Student: How can an antibody grip a mostly helical surface crowded with carboxylates, which are costly to pull away from water? The target is an S100/CaBP-9k-type calcium binding subdomain-containing protein from Sauria.

Target: MQDCQELTDVERAIEIVINNFHCYAVKGHKECLTPNELKDLVGQRLPHLAKGVEPLDEKIECLGDNEEAKLQFGEYWDIMGDAAKGCRMPKGKK

Starting Fv: VH: QITLKESGPTLVKPTQTLTLTCTVSGFSLTNKSVNWIRQPPGKALEWLGVIFLQGSTAYNAAFMSRLTITKDNSKNQVVLTMNNMDPVDTATYYCARPQPKRKPRTFKYWGQGTLVTVSS VL: DIQMTQSPSSLSASVGDRVTITCKASQDIGDDLAWYQQKPGKAPKLLIYDASTRATGVPDRFSGSGYGTDFTFTISSLQPEDIATYFCQQTKERPLTFGQGTKLEIK

Here is the predicted structure of the unmutated complex.
């Protein structure tokens, strides 16, 4: 089912999220982000969704404590999920 | 060397607004959160609130109605504003920064503190 | 809010004594507990975090233990420079809350 011209809206959104990871993962290992690359990605590509989301801010602070850390795609995906929670009401509320 | 230093008035009258400035050095406010914590004389420390890297804040609900924390990253300054001061707010006010090691709620670096007295 | 209750409120001991201070949380906080030392007129100094982990540069005579709601801080052999107030802090949830402190004096 992989036809780039026929991706659904959700599949295209996922592709965009993947492409942004690879755009920022440049320092020697294109499969991993450094904490600074993640901070740049969040600040430049998620300025509205990530702003004012205190659990995300605390998580980004913790990741930056070790600049030698390498963030895998799965960790990046979790951060995208945390940013998305900031747009949504808690379960059962709007 | 990481330092924090509180500055502002040491005497405030009841109902007035307190403004304290925490000036930081040796780290960037874009990388670390700063907390405000106070200690009334002879009493336990009270956590007031925090401002994070991206400017989000969290406040102790007991103070939230009259408390604002802001910052200016370029000036290395975090500002505490507390409205409607009362004599019970007399305390030493500290700004503090978390230790590294993914422990954002334990504080290794503290300012020297500034005593704020609220009286007529 | 999670309340932290320390005992005793004050304590006198001799140099070389083993000193024990306890801290009780009003609900389960796991190992999310820190201990601080505060000397008069000074900011607190972090000694222990995660209930039992010594902060960098802290002498090994200082130790902590506990899990859940009941926590213990111990000075194995009291030194003259250990005169201070000691207090716990829960790190489980905001608002972060502190014990009222234990004032330690040398007899």
């Amino acid at each position: 089912m992989q036809d780039c011209q026929e991706l659904t809206d959700v599949e295209r959104a996922i592709e965009i999220v993947i492409n942004n990871f690879h755009c920022y993962a440049v320092k020697g290992h294109k499969e991993c982000l450094t904490p600074n690359e993640l901070k740049d990605l969040v600040g430049q590509r998620l300025p509205h969704l990530a702003k004012g989301v205190e659990p995300l801010d605390e998580k980004i602070e913790c990741l930056g404590d070790n600049e030698e850390a390498k963030l895998q795609f799965g960790e990046y995906w979790d951060i995208m999920g945390d940013a998305a929670k900031g747009c949504r009401m808690p379960k059962g509320k709007k | 060397q990481i330092t924090l230093k509180e500055s502002g008035p040491t005497l405030v009258k009841p109902t007035q607004t307190l403004t304290l400035t925490c000036t930081v050095s040796g780290f960037s406010l874009t990388n670390k959160s700063v907390n405000w914590i106070r200690q009334p004389p002879g009493k336990a420390l009270e956590w007031l609130g925090v401002i994070f890297l991206q400017g989000s804040t969290a406040y102790n609900a007991a103070f939230m109605s009259r408390l604002t924390i802001t910052k200016d990253n370029s000036k290395n300054q975090v500002v505490l504003t507390m409205n409607n001061m009362d004599p019970v707010d007399t305390a030493t006010y500290y700004c503090a920064r978390p230790q590294p090691k993914r422990k954002p709620r334990t504080f290794k670096y503290w300012g020297q503190g500034t005593l704020v007295t609220v009286s007529s | 809010d999670i309340q932290m209750t320390q005992s005793p409120s004050s304590l006198s001991a001799s140099v070389g004594d083993r000193v024990t201070i306890t801290c009780k949380a009003s609900q389960d906080i796991g190992d999310d507990l820190a201990w601080y030392q505060q000397k008069p007129g000074k900011a607190p100094k972090l000694l222990i975090y995660d209930a039992s982990t010594r902060a960098t540069g802290v002498p090994d005579r200082f130790s902590g233990s506990g899990y859940g709601t009941d926590f213990t801080f111990t000075i194995s052999s009291l030194q003259p420079e250990d005169i201070a107030t000691y207090f716990c802090q829960q790190t489980k949830e905001r608002p972060l809350t502190f014990g009222q402190g234990t004032k330690l004096e040398i007899k």

Tutor: The structures and outcomes here are all computed, not measured. Numbering is sequential along each chain; HC and LC mark the antibody's heavy and light chains, and unmarked residues are the target's. The template is the best design so far.

Student: HC S33 hydrogen-bonds to E61, and HC P104 rests against E58 and C62. What about HC S33->K + HC P104->Y?

Tutor: That is predicted to be very harmful. No reliable pose emerges, so contacts cannot explain why.

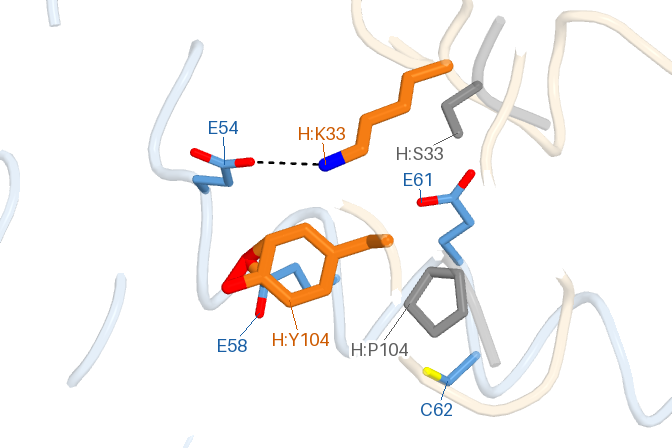
HC S33->K + HC P104->Y near E58, E61 and C62, with old side chains gray, new ones orange and target residues blue. Dashes in these pictures mark polar contacts in a single prediction; the discussion ignores those that don't recur across predictions.

Student: And HC T30->H + HC S33->T + HC S56->D? The originals hydrogen-bond to K39, E61 and D57, respectively.

Tutor: This mutant is predicted to diminish binding sharply, leaving no dependable pose. Aspartate may repel D57, and both mutants so far replace HC S33, but neither cause is isolated.

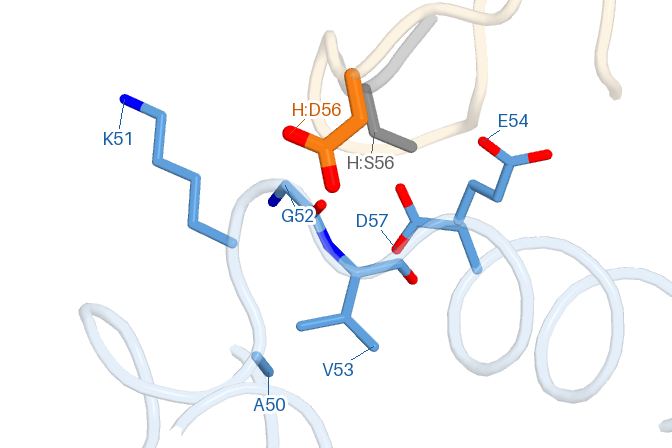
HC S56->D, overlaid on the template's pose, near G52, E54 and D57.

Student: HC R102 contacts C62, L63 and D65, while LC E93 has no lasting partner. What does HC R102->K + LC E93->D do?

Tutor: It is predicted to be harmless, and the template stays. Lysine only grazes C62, suggesting arginine's contacts are dispensable.

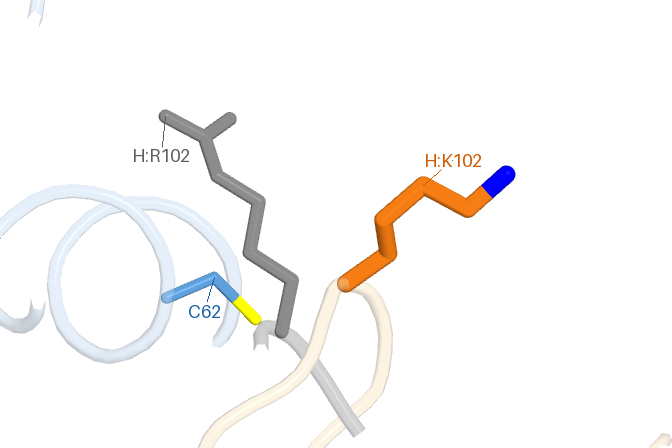
HC R102->K beside C62, with the template overlaid on the new pose.

Student: What about HC K101->H + HC P104->R? The lysine skims D65, and the proline meets E58 and C62.

Tutor: Predicted binding is about unchanged, so neither is kept. Arginine forms a salt bridge with D65 and bonds to E61's backbone, but contacts lost by HC K32, HC Q54 and HC S56 may offset that.

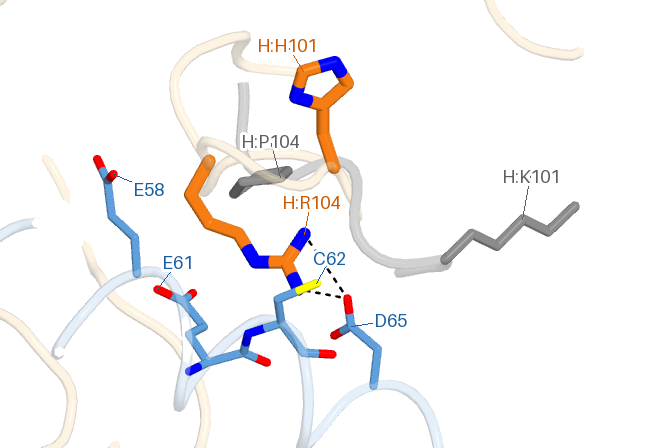
HC K101->H + HC P104->R near E58, E61, C62 and D65.

Student: HC N31 hydrogen-bonds to K39, and HC Q54 lies against D57. How does HC N31->H + HC Q54->F fare?

Tutor: The pair is predicted to boost binding and becomes the template. Histidine contacts N36 and K39 and hydrogen-bonds to D40. Phenylalanine spreads across K39, V42, G43, A50, D57 and I60, probably shielding a nonpolar patch from water. Either mutation could supply the gain.

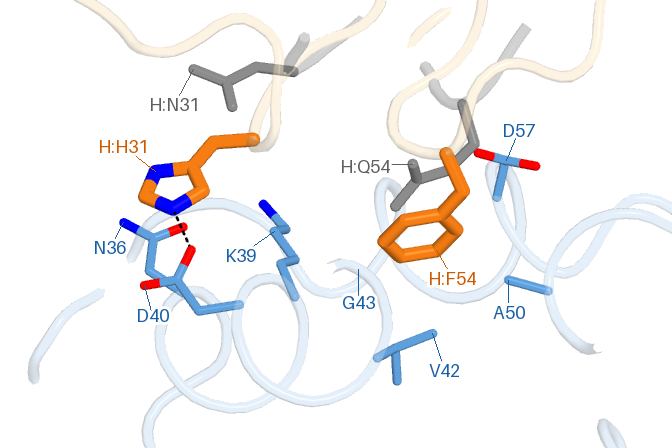
HC N31->H + HC Q54->F near K39, D40, V42, A50 and D57.

Student: With HC F54 on that patch, HC F52 against D57 and E58, and HC P100 brushing G64 and D65, what of HC F52->H + HC F54->L + HC P100->K?

Tutor: Together they are predicted to be harmful. Histidine gains hydrogen bonds to E54 and E61, and lysine a backbone bond to D65, but leucine misses K39, G43 and I60. The lost coverage may outweigh the new bonds.

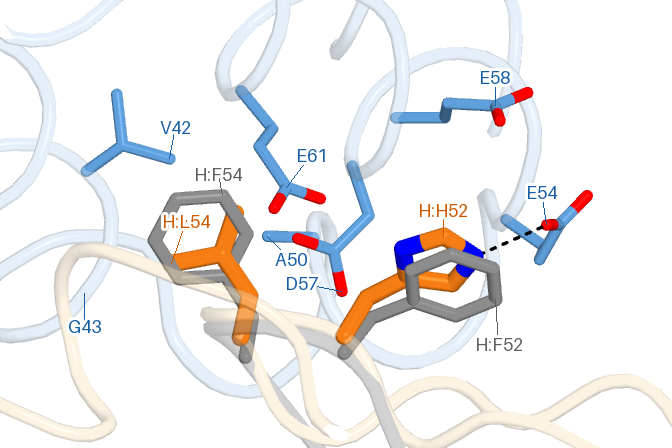
HC F52->H + HC F54->L near V42, A50, E54 and E61.

Student: Suppose the rings at D40 and the nonpolar patch grow, with HC H31->Y + HC F54->W?

Tutor: That is predicted to diminish binding. Both rings keep the same neighbors, but HC positions 53 and 54 lose backbone hydrogen bonds to D57. Perhaps the bulk displaces the loop.

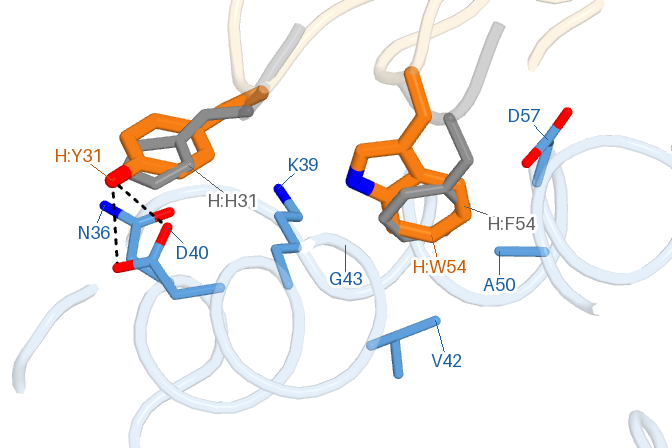
HC H31->Y + HC F54->W near K39, D40, V42 and D57.

Student: HC H31 touches N36, K39 and D40, while HC K32 pairs with D65 near the like-charged K39. What about HC H31->A + HC K32->R?

Tutor: This mutant is predicted to be harmful. Arginine keeps the salt bridge, but alanine hardly reaches the target, and backbone bonds to D57 disappear. Losing histidine's contacts is a plausible cause.

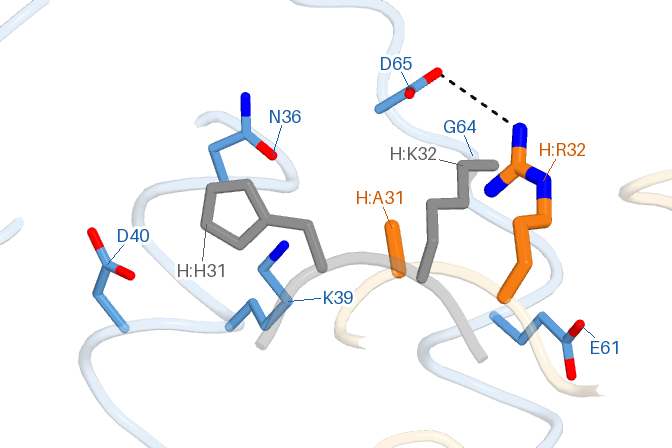
HC H31->A + HC K32->R near N36, K39, D40 and D65.

Student: And HC F54->N + HC R105->Y, replacing the ring on the patch and a salt bridge to E58?

Tutor: They are predicted to diminish binding greatly. There is no trustworthy pose to inspect, though removing nonpolar coverage and a complementary charge could both matter.

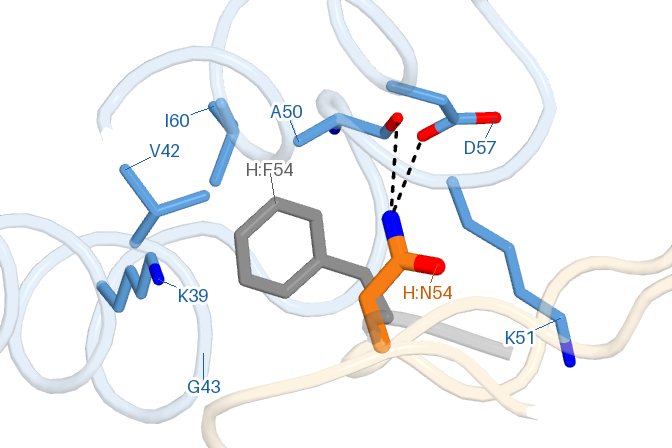
HC F54->N near V42, A50, D57 and I60.

Student: HC P100 brushes G64 and D65, and HC R102 now leans on C62. What does HC P100->N + HC R102->G do?

Tutor: It is predicted to be helpful, and both mutations join the template. HC N100 makes a backbone-to-backbone hydrogen bond with D65, while glycine barely meets the target. Replacing proline frees a backbone NH, and glycine may help the loop settle, though their contributions aren't separated.

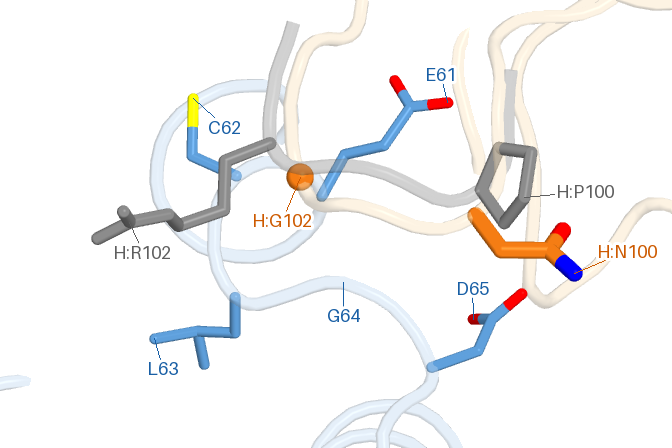
HC P100->N + HC R102->G near C62, G64 and D65.

Student: What of HC L53->Y + HC P98->Q + HC P104->L? Leucine contacts K39 and E61, HC P98 grazes E61, and HC P104 covers E58, E61 and C62.

Tutor: The combination is predicted to be very harmful, with no convincing pose. Tyrosine might crowd the interface, or losing two prolines might loosen CDR-H3.

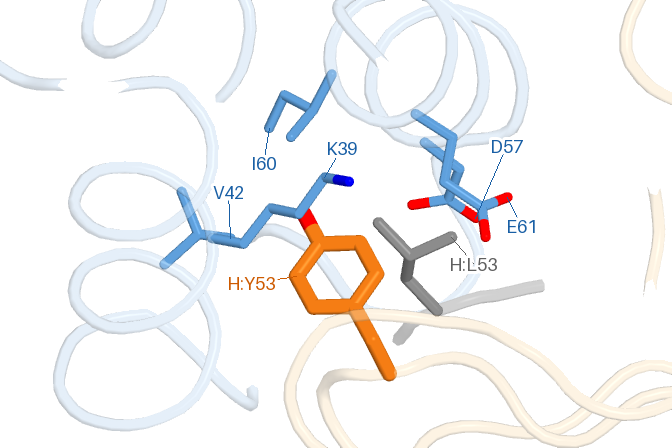
HC L53->Y near K39, I60 and E61.

Student: HC F54 covers the patch, and HC K101 has no stable contact. How about HC F54->K + HC K101->S?

Tutor: That is predicted to diminish binding steeply. The new lysine reaches V42, G43, A50 and D57 but misses K39 and I60. Even on an acidic target, burying a charge among nonpolar groups is probably costly.

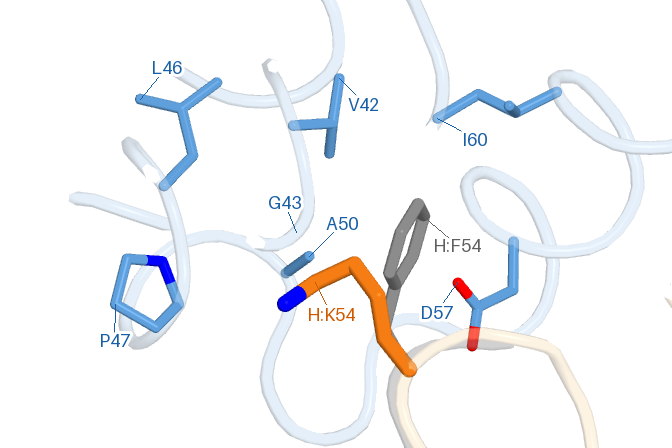
HC F54->K near V42, A50, D57 and I60.

Student: And HC H31->N + HC F52->L + HC N100->P? Currently these bond to K39 and D40, touch E54 and D57, and bond to D65, respectively.

Tutor: This trio is predicted to be harmful. Leucine retains phenylalanine's partners, but the two reversions give up the D40 and D65 hydrogen bonds, which may explain the decline.

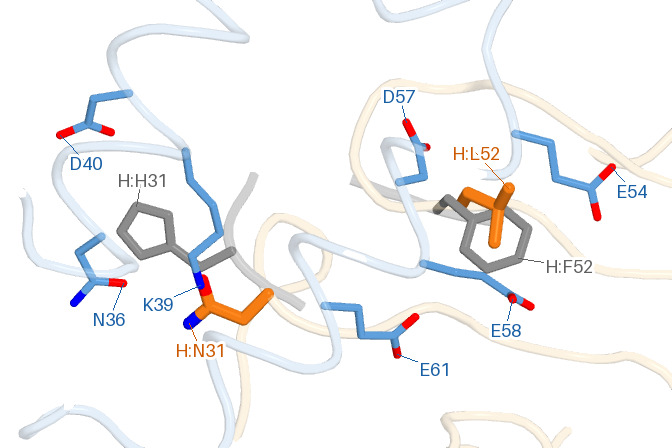
HC H31->N + HC F52->L near K39, D40, E54 and D57.

Student: HC L53 sits against K39 and E61, and HC N100 holds D65's backbone. What about HC L53->F + HC N100->V?

Tutor: They are predicted to be strongly harmful. The new ring takes V42 and I60, while HC F54 loses both, plus G43, so the rings seem to compete for one patch. Valine also lacks the D65 bond.

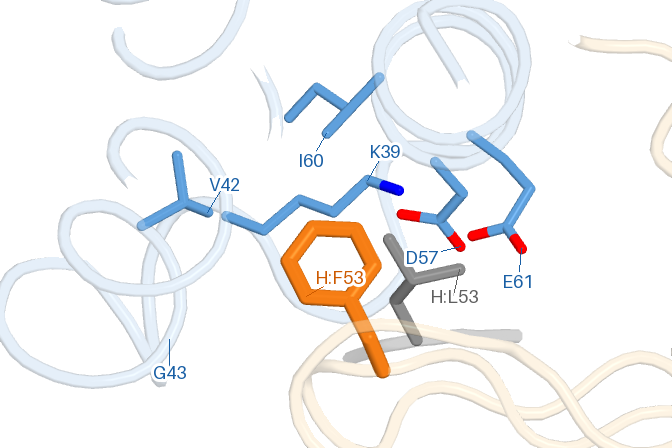
HC L53->F near K39, V42, I60 and E61.

Student: HC T30 skims K39 and D40, HC L53 meets K39 and E61, and HC S56 hydrogen-bonds to G52 and D57. How does HC T30->S + HC L53->I + HC S56->R fare?

Tutor: This mutant is predicted to boost binding and becomes the template. Serine and isoleucine keep their predecessors' contacts, while arginine lies against P55 and forms a salt bridge with D57. That pairing plausibly contributes, though no mutant isolates it.

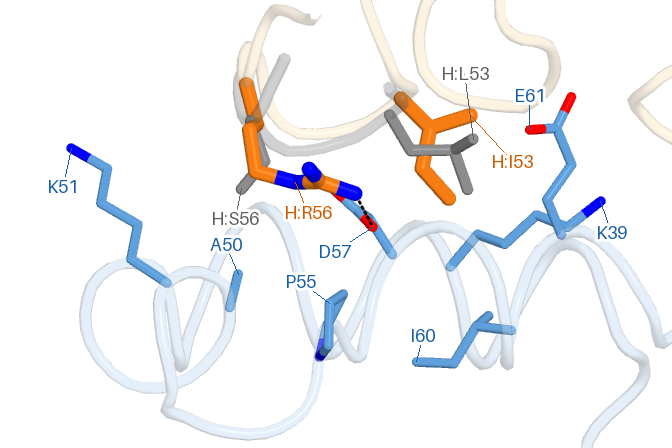
HC L53->I + HC S56->R near K39, P55, D57 and E61.

Student: Which design is best overall?

Tutor: That latest template, predicted to bind far better than the start, with moderate confidence in its interface. It carries HC T30->S + HC N31->H + HC L53->I + HC Q54->F + HC S56->R + HC P100->N + HC R102->G.

Its sequence: VH: QITLKESGPTLVKPTQTLTLTCTVSGFSLSHKSVNWIRQPPGKALEWLGVIFIFGRTAYNAAFMSRLTITKDNSKNQVVLTMNNMDPVDTATYYCARPQNKGKPRTFKYWGQGTLVTVSS VL: DIQMTQSPSSLSASVGDRVTITCKASQDIGDDLAWYQQKPGKAPKLLIYDASTRATGVPDRFSGSGYGTDFTFTISSLQPEDIATYFCQQTKERPLTFGQGTKLEIK

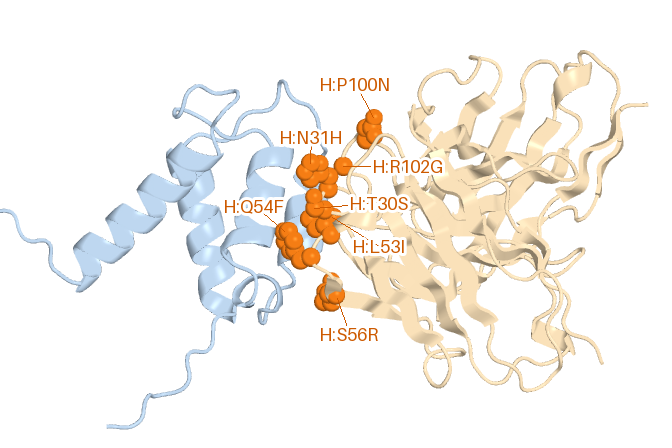
The final complex, with the target pale blue, the antibody pale orange and mutated side chains as orange spheres.

Student: So what does this target want?

Tutor: The predictions favor a nonpolar anchor ringed by polar partners. HC F54 covers V42, G43, A50 and I60, beside a branched aliphatic residue at HC 53. Positive side chains meet the acids: HC R56 at D57, HC K32 at D65, and HC R105 and LC R94 at E58. Hydrogen bonds link HC H31 to D40, HC S33 to E61, and HC N100's backbone to D65.

Judging from combined mutations, the predictions disfavor smaller, larger or charged replacements for HC F54, an aromatic neighbor at HC 53, an acid facing D57, and disturbing HC S33.